Designing an antibody Fv against an archaeal DsrH-like protein

This site on an archaeal DsrH-like protein posed a mixed chemical problem. Its largely helical surface set acidic side chains beside hydrophobic ones, so a binder had to cover nonpolar groups without stranding carboxylates away from water or a polar partner.

Target sequence: MNGGELLDDSENTTRDVFLLTKPPKSDRAKICLRLAALSKNAILYLAGDGVYNLLGDAIEALPSARIFACKEDLEARGVQPGRIAETHCDFYDILVEEMMLDGNRIYTF

Starting Fv: VH: QVQLKESGPGLVAPSQSLSITCTVSGFDLSKKAMSWIRQPPGKGLEWLGVIGGRGYTKYNSAFLSRLSISKDNSKSQVFLKMNSLQTDDTAIYYCVRWIGGRDQVWGAGTTVTVSS VL: DVLMTQTPLSLPVSLGDQASISCRSSQSLLNVLEDLFREWYLQKPGQSPQLLIYKLSNRGSGVPDRFSGSGSGTDFTLKINRVEAEDLGLYYCFQILQGQFTFGGGTKLEIK

Folding the sequences together gives this model.
């Protein structure tokens, strides 16, 4: 399908951008999801083995975060995004734009 | 059938400005990041900058004062402008769809020579 | 500040040899970002560069399995298991460094 929705940037508030590439049950994934749950303005990007976190309950504890998952990585691993994650064929374009915006805080796991 | 075609002036005098147009087809320019990359004769690749689908730009800091990237989504065109050219700006200039990942397309490039 | 070094600059080989090219930065960035944007390119004579490896170790479309990428920390490497004539040319590494997309200086793979 034709690309993702652009992220809502109508507010001038700092975003916390979390990039998660580690599978569930790893220390890094646990820390990432815990920090994302505490953030007031979180966006979570799932790539690589990080897409497996969609199979666990911990990610549902992020009621206000937008969650993006790499379509290529989902397909390679047989993971369905369910209702909680947006999938985009332009995932890396969107991630690059998030990284380049002033004021965003970038956290990688 | 994604296609990128760079069109530039060929020869430019020192101190003048360079303008290059990249005309694209086969995809929605409003949805993809586009980079400009150059290669001076006998030298390596040099990233100049990127324009995102939403129009946000980022430039190589070495060129920040004299480089501008813009686009027109309705005409499927991306533009590179560089001011104050010198002879070491002689290069092949490429437009490239996307900066990473599997889904890349490179133009054939256009040669710009800066000479009096 | 942070430098990226690609080695060797010239790599003469015989056909069928194994070849190895390295890219190194002077300091490590955040690990996950490093891997996602670590790429290798081949530029054959008279052609535009073509993607070989993306996301550190994934082969691009149509790239033979004799090409492999690996790395960690400050270093990442391209290996060619058995060099063929079509593999000759200029190789470039690529990554994000200090918030900018950066190419290595290049490696010329050529016949001894």
């Amino acid at each position: 399908m034709n690309g993702g929705e652009l992220l809502d940037d109508s507010e001038n508030t700092t975003r916390d951008v979390f990039l998660l590439t580690k599978p569930p049950k790893s220390d890094r994934a646990k820390i990432c999801l815990r920090l994302a749950a505490l953030s007031k303005n979180a966006i979570l990007y799932l790539a690589g083995d990080g897409v497996y976190n969609l199979l666990g309950d911990a990610i549902e504890a992020l009621p206000s975060a937008r969650i993006f998952a790499c379509k290529e990585d989902l397909e390679a691993r047989g993971v369905q995004p369910g209702r909680i994650a947006e999938t985009h064929c332009d995932f890396y374009d969107i991630l690059v734009e998030e990284m380049m915006l002033d004021g965003n805080r970038i956290y990688t796991f | 059938q994604v296609q990128l075609k760079e069109s530039g002036p060929g020869l430019v005098a020192p101190s003048q400005s360079l303008s290059i147009t990249c005309t694209v087809s086969g995809f929605d320019l409003s949805k993809k990041a586009m980079s400009w990359i150059r290669q001076p004769p006998g030298k390596g690749l040099e990233w100049l900058g990127v324009i995102g689908g939403r129009g946000y730009t980022k430039y190589n800091s070495a060129f920040l004062s004299r480089l501008s990237i813009s686009k027109d989504n309705s005409k499927s065109q991306v533009f590179l402008k560089m001011n104050s050219l010198q002879t070491d700006d002689t290069a092949i200039y490429y437009c490239v769809r996307w900066i990473g990942g599997r889904d890349q397309v490179w133009g054939a490039g256009t040669t710009v020579t800066v000479s009096s | 500040d942070v430098l990226m070094t690609q080695t060797p600059l010239s790599l003469p080989v015989s056909l069928g040899d194994q070849a190895s090219i390295s890219c190194r930065s002077s300091q490590s960035l955040l690990n996950v970002l490093e891997d996602l944007f670590r790429e290798w390119y081949l530029q054959k004579p008279g052609q535009s560069p073509q993607l070989l490896i993306y996301k550190l170790s994934n082969r691009g479309s149509g790239v033979p399995d004799r090409f492999s990428g690996s790395g960690s920390g400050t270093d990442f490497t391209l290996k060619i298991n058995r060099v063929e004539a079509e593999d000759l040319g200029l190789y470039y590494c690529f990554q994000i460094l200090q918030g900018q997309f950066t190419f290595g200086g290049g490696t010329k793979l050529e016949i001894k």

Every structure and binding effect described here was predicted by computation rather than measured. HC and LC mark the binder's heavy and light chains, each numbered sequentially, and residues without either label belong to the target. Each candidate was compared with the parent sequence, the best design up to that point, and only improvements were carried forward.

1. HC Lys31, in CDR-H1 and without a stable target contact, was changed to Arg. The binder bearing this substitution was predicted to stick about as well as the parent sequence. Salt bridges formed from the arginine to Asp90 and from HC Lys32 to Asp93, but perhaps only repaid the cost of shedding water.

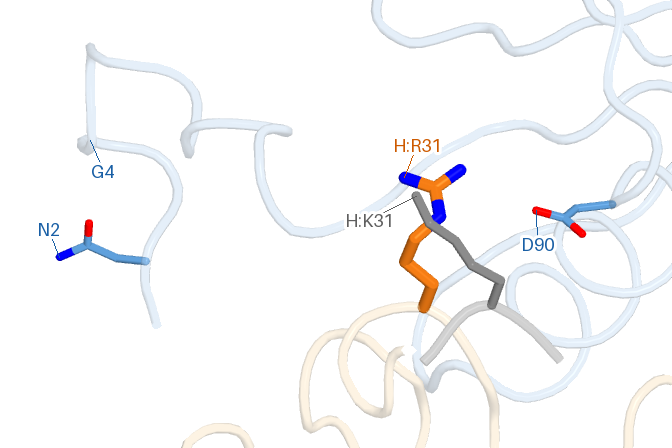
HC Lys31 (gray) to Arg (orange), with target Asn2, Gly4 and Asp90 in blue. Throughout, dashed lines are the polar contacts of just the one model drawn; a bond that most other predictions lack is treated as absent in the text.

2. LC Leu33, in CDR-L1 against Leu19, Met99 and Thr108, became Arg. The variant performed worse than the parent sequence in the prediction. No reliable bound arrangement emerged, though a charge would plausibly suit this largely nonpolar patch poorly.

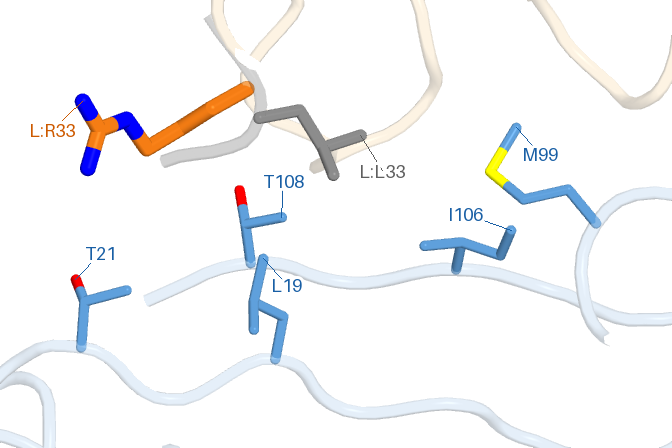
LC Leu33 to Arg, with target Leu19, Met99 and Thr108.

3. LC Phe101, in CDR-L3 and resting on Val96 and Met100, became Tyr. Predicted binding went down. The complex could not be modelled with confidence, but the added hydroxyl may have lacked a partner among these hydrophobic side chains.

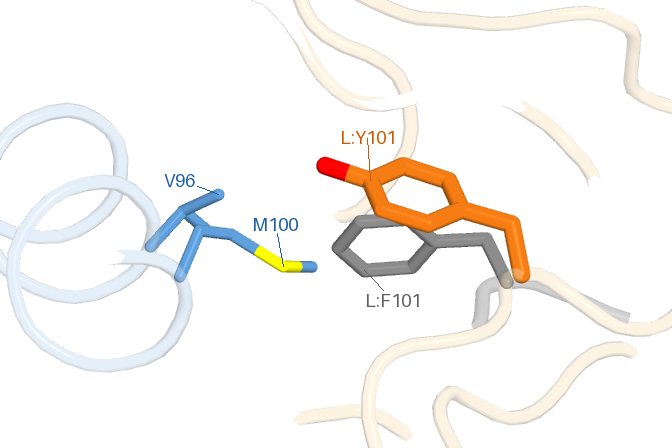
LC Phe101 to Tyr, overlaid on the parent's pose, with target Val96 and Met100.

4. LC Leu30, in CDR-L1 and only grazing Thr108, became Asp. The computation suggested that this variant might well bind more tightly, and it became the parent sequence. The aspartate lay against Thr108 and hydrogen-bonded to it, probably suiting that polar residue better than leucine had. Elsewhere, HC Lys32 paired with Asp93 and LC Phe101 left Met100.

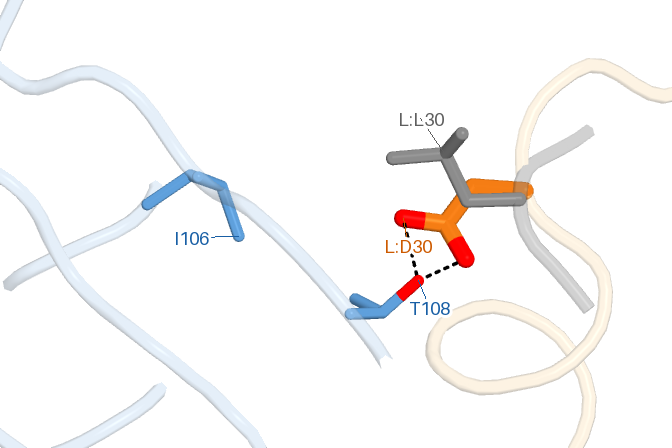
LC Leu30 to Asp, with target Ile106 and Thr108.

5. HC Gly52, in CDR-H2 and in faint contact with Glu97 and Met100, became Asn. This binder was predicted to stick far worse than the parent sequence. It could not be placed reliably on the target; the loop may have needed glycine's small size or backbone freedom.

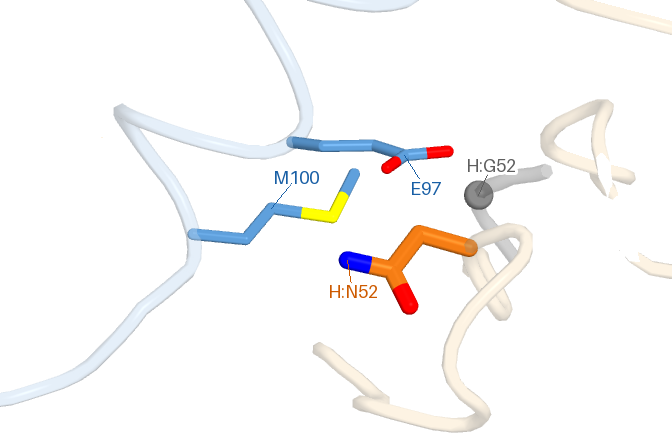
HC Gly52 to Asn, with target Glu97 and Met100.

6. HC Gly52, still just brushing Glu97 and Met100, was next changed to Asp. The modelled variant performed worse than the parent sequence. The aspartate pressed on both residues, bringing its negative charge close to Glu97, and LC Leu36 lost contact with Leu19. Repulsion may have contributed, but neutral Asn had fared worse still, suggesting that the main cost was losing glycine.

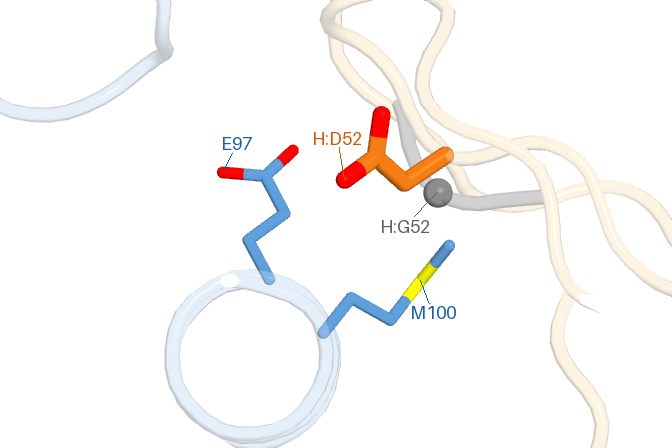
HC Gly52 to Asp, with target Glu97 and Met100.

7. HC Tyr56, in CDR-H2 against Leu101, became His. Predicted binding went up, and the substitution was kept. Histidine retained the Leu101 contact, hydrogen-bonded to Asp9 and lay against Glu97 with a backbone hydrogen bond. The HC Gly55 backbone also bonded to Glu97, and HC Arg54 to the backbone of Ile94. The smaller polar ring probably let the loop settle against these acidic residues.

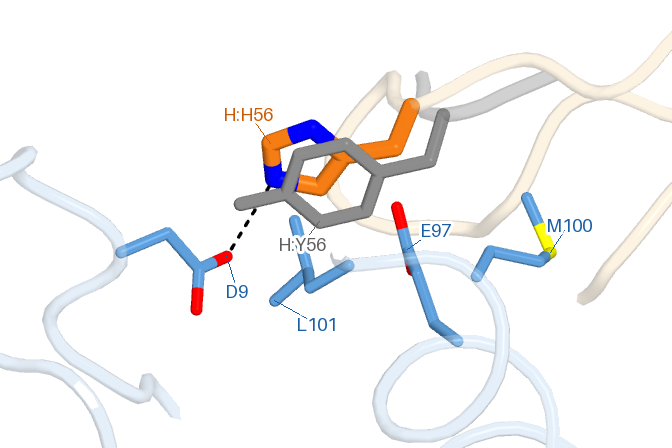
HC Tyr56 to His, with target Asp9, Glu97 and Leu101.

8. HC Arg54, in CDR-H2, became Gly. The arginine had formed salt bridges with Asp9 and Glu97, touched Leu7 and bonded to the Ile94 backbone, though it lay near the like charge of Arg15. This variant was expected to bind far less tightly than the parent sequence. No trustworthy pose remained, suggesting that the arginine had anchored the loop.

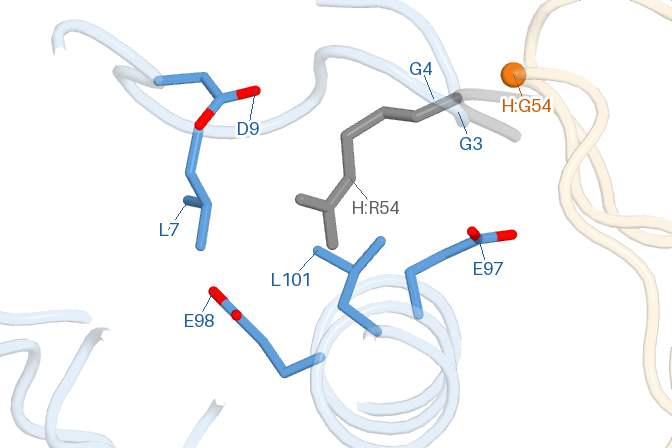
HC Arg54 to Gly, with target Leu7, Asp9, Glu97 and Glu98.

9. HC Ile99, in CDR-H3 against Asp93 and Val96, became Val. The resulting binder was predicted to stick better than the parent sequence and replaced it. Valine made no persistent target contact, and HC Arg54 lost its bond to Ile94, so the contacts did not explain the gain.

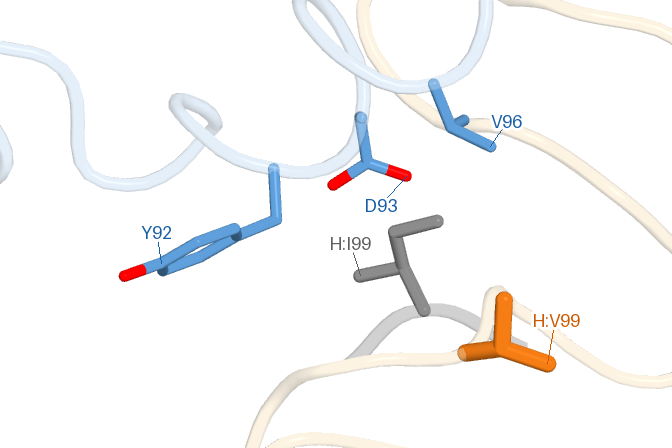
HC Ile99 to Val, with target Tyr92, Asp93 and Val96.

10. HC Lys31, now lightly touching Asp90 and Asp93, was again changed to Arg. In the prediction, the variant performed on par with the parent sequence. Arginine lay against Asp90 in a salt bridge, which again seemed to bring little net benefit.

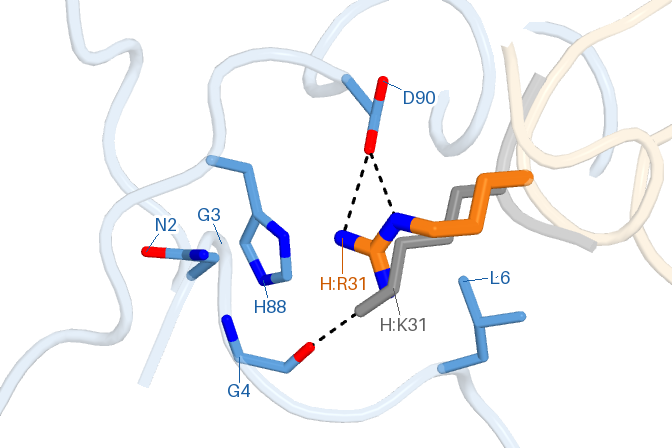
HC Lys31 to Arg, with target Leu6, His88 and Asp90.

11. LC Val32, in CDR-L1 against Thr108, became Ile. Computed binding stayed put. Isoleucine kept that contact and reached Phe109, but one extra carbon apparently covered too little surface to matter.

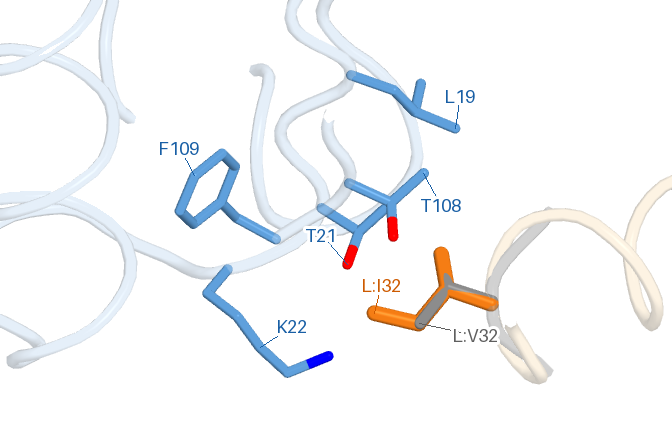
LC Val32 to Ile, with target Thr21, Thr108 and Phe109.

12. LC Phe37, in CDR-L1 and spanning Tyr92, Val96 and Met99, became Met. The prediction was that this variant might well bind less tightly than the parent sequence. Methionine reached only Val96, and although LC Leu33 gained contact with Leu19, LC Asp30 and LC Val32 both left Thr108. The broad, rigid ring had probably both covered the patch and positioned its loop.

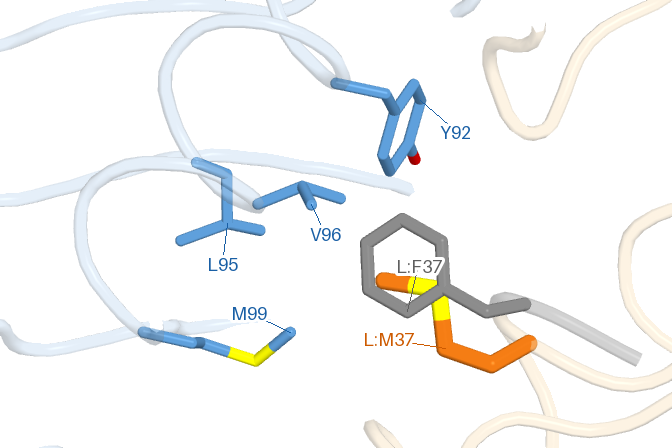
LC Phe37 to Met, with target Tyr92, Val96 and Met99.

13. HC Ala33, in CDR-H1 with its backbone hydrogen-bonded to Asp93, became Leu. The binder bearing leucine was predicted to stick better and became the parent sequence. The backbone bond survived, and the longer side chain met Asp93 and Val96, plausibly filling unused space. HC Arg102 also gained a salt bridge with Glu72, while LC Leu36 lost contact with Leu19.

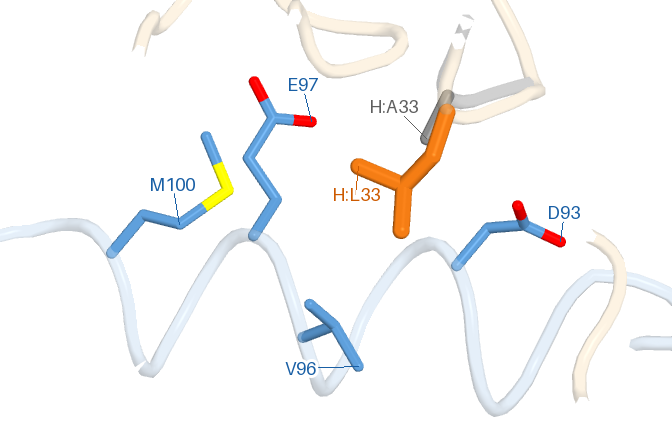
HC Ala33 to Leu, with target Asp93 and Val96.

14. HC Gly52, in glancing contact with Glu97 and Met100, became Met. The modelled variant performed far worse than the parent sequence. Methionine lay against both residues and LC Phe101 regained Met100, but HC Gly53 lost its backbone bond to Glu97, and HC Arg54 no longer rested on Leu7 and Asp9. As with Asn and Asp, adding a side chain probably distorted a closely fitted loop.

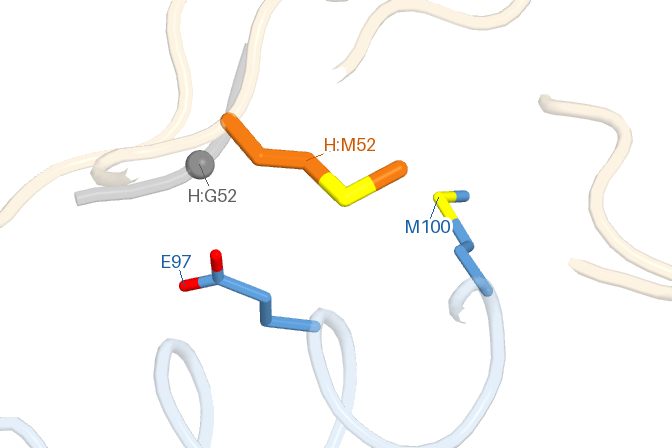
HC Gly52 to Met, with target Glu97 and Met100.

15. HC Thr57, in CDR-H2 and scarcely reaching Met100, became Tyr. Predicted binding fell. Tyrosine also only skimmed Met100. HC His56 gained a hydrogen bond to Glu97, but HC Arg54 lost its packing against Asp9 and HC Lys58 left Met100, so the bulkier residue may have shifted its neighbours.

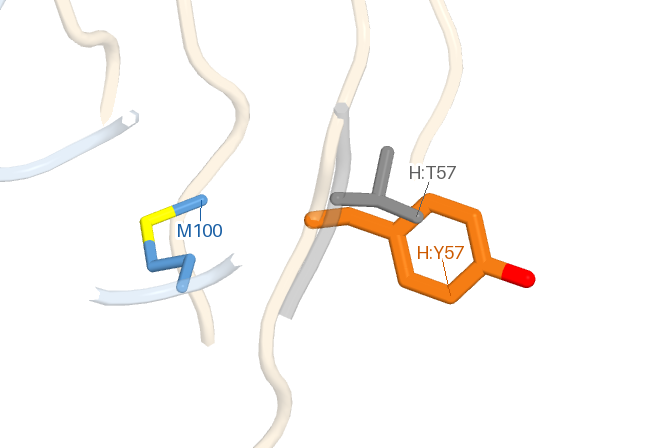
HC Thr57 to Tyr, with target Met100.

16. HC Gly100, in CDR-H3 and just grazing Tyr92, became Phe. By the computation, this variant might well bind as tightly as the parent sequence. The new ring settled against Tyr92, but LC Lys55 lost its hydrogen bond to that residue and HC Lys32 its salt bridge with Asp93, perhaps cancelling the gain.

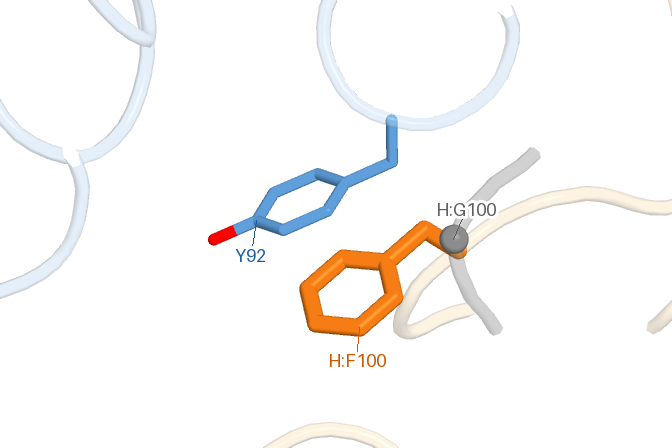
HC Gly100 to Phe, with target Tyr92.

17. HC Gly101, in CDR-H3 and without a lasting target contact, became Pro. This binder was predicted to stick about as well as the parent sequence. Proline met Tyr92, while LC Lys55 let go of it and LC Leu33 left Met99, apparently an even trade.

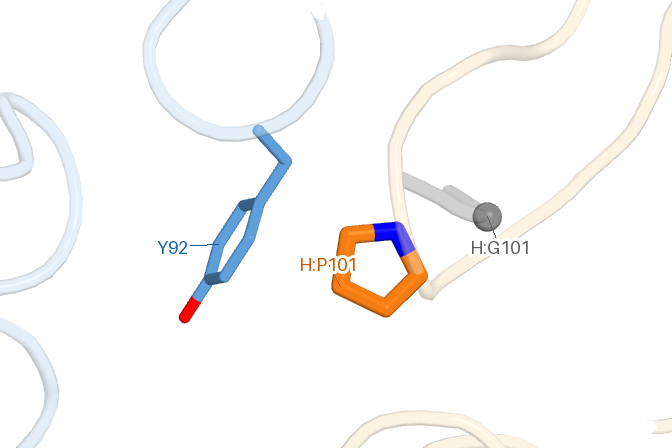
HC Gly101 to Pro, with target Tyr92.

18. LC Gln100, in CDR-L3 and making no consistent target contact, became Thr. The variant's computed performance was on par with that of the parent sequence. Threonine did not engage the target either, which probably explained the indifference, although HC Lys32 lost its salt bridge with Asp93.

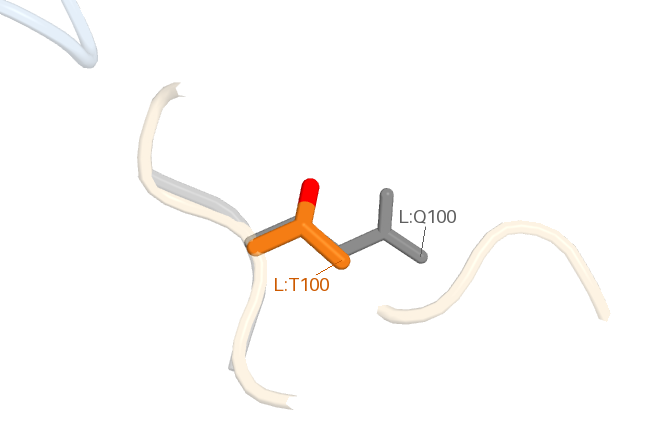
LC Gln100 to Thr, with no target residue near enough to be drawn.

The best design was candidate 13, which combined LC Leu30 to Asp, HC Tyr56 to His, HC Ile99 to Val and HC Ala33 to Leu. It was predicted to bind far better than the starting Fv, with a confidently modelled interface.

Final Fv: VH: QVQLKESGPGLVAPSQSLSITCTVSGFDLSKKLMSWIRQPPGKGLEWLGVIGGRGHTKYNSAFLSRLSISKDNSKSQVFLKMNSLQTDDTAIYYCVRWVGGRDQVWGAGTTVTVSS VL: DVLMTQTPLSLPVSLGDQASISCRSSQSLDNVLEDLFREWYLQKPGQSPQLLIYKLSNRGSGVPDRFSGSGSGTDFTLKINRVEAEDLGLYYCFQILQGQFTFGGGTKLEIK

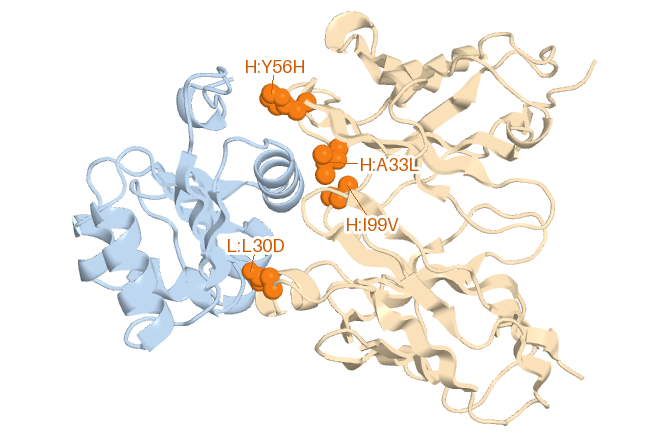
The final complex, with the target pale blue, the binder pale orange and side chains that differ from the start as orange spheres.

On the acidic part of the site, the predictions favored a closely fitted CDR-H2, with HC Arg54 pairing with Asp9, Glu97 and Glu98, a compact polar ring at HC His56, and backbone hydrogen bonds to Glu97. HC Lys31, HC Lys32 and HC Arg102 supplied further salt bridges. Over Tyr92, Val96 and Met99, they favored hydrophobic side chains, aromatic at LC Phe37 and aliphatic at LC Leu33 and HC Leu33. They also preferred a hydrogen-bonding partner for Thr108 at LC Asp30 and, for unclear reasons, the smaller HC Val99.

The predictions argued against replacing HC Gly52, removing the HC Arg54 side chain or the LC Phe37 ring, and introducing a positive charge at LC Leu33, a hydroxyl at LC Phe101 or a bulky ring at HC Thr57. Extra contacts alone often brought nothing, and the favored designs left the CDR-H2 anchor and the hydrophobic cover in place.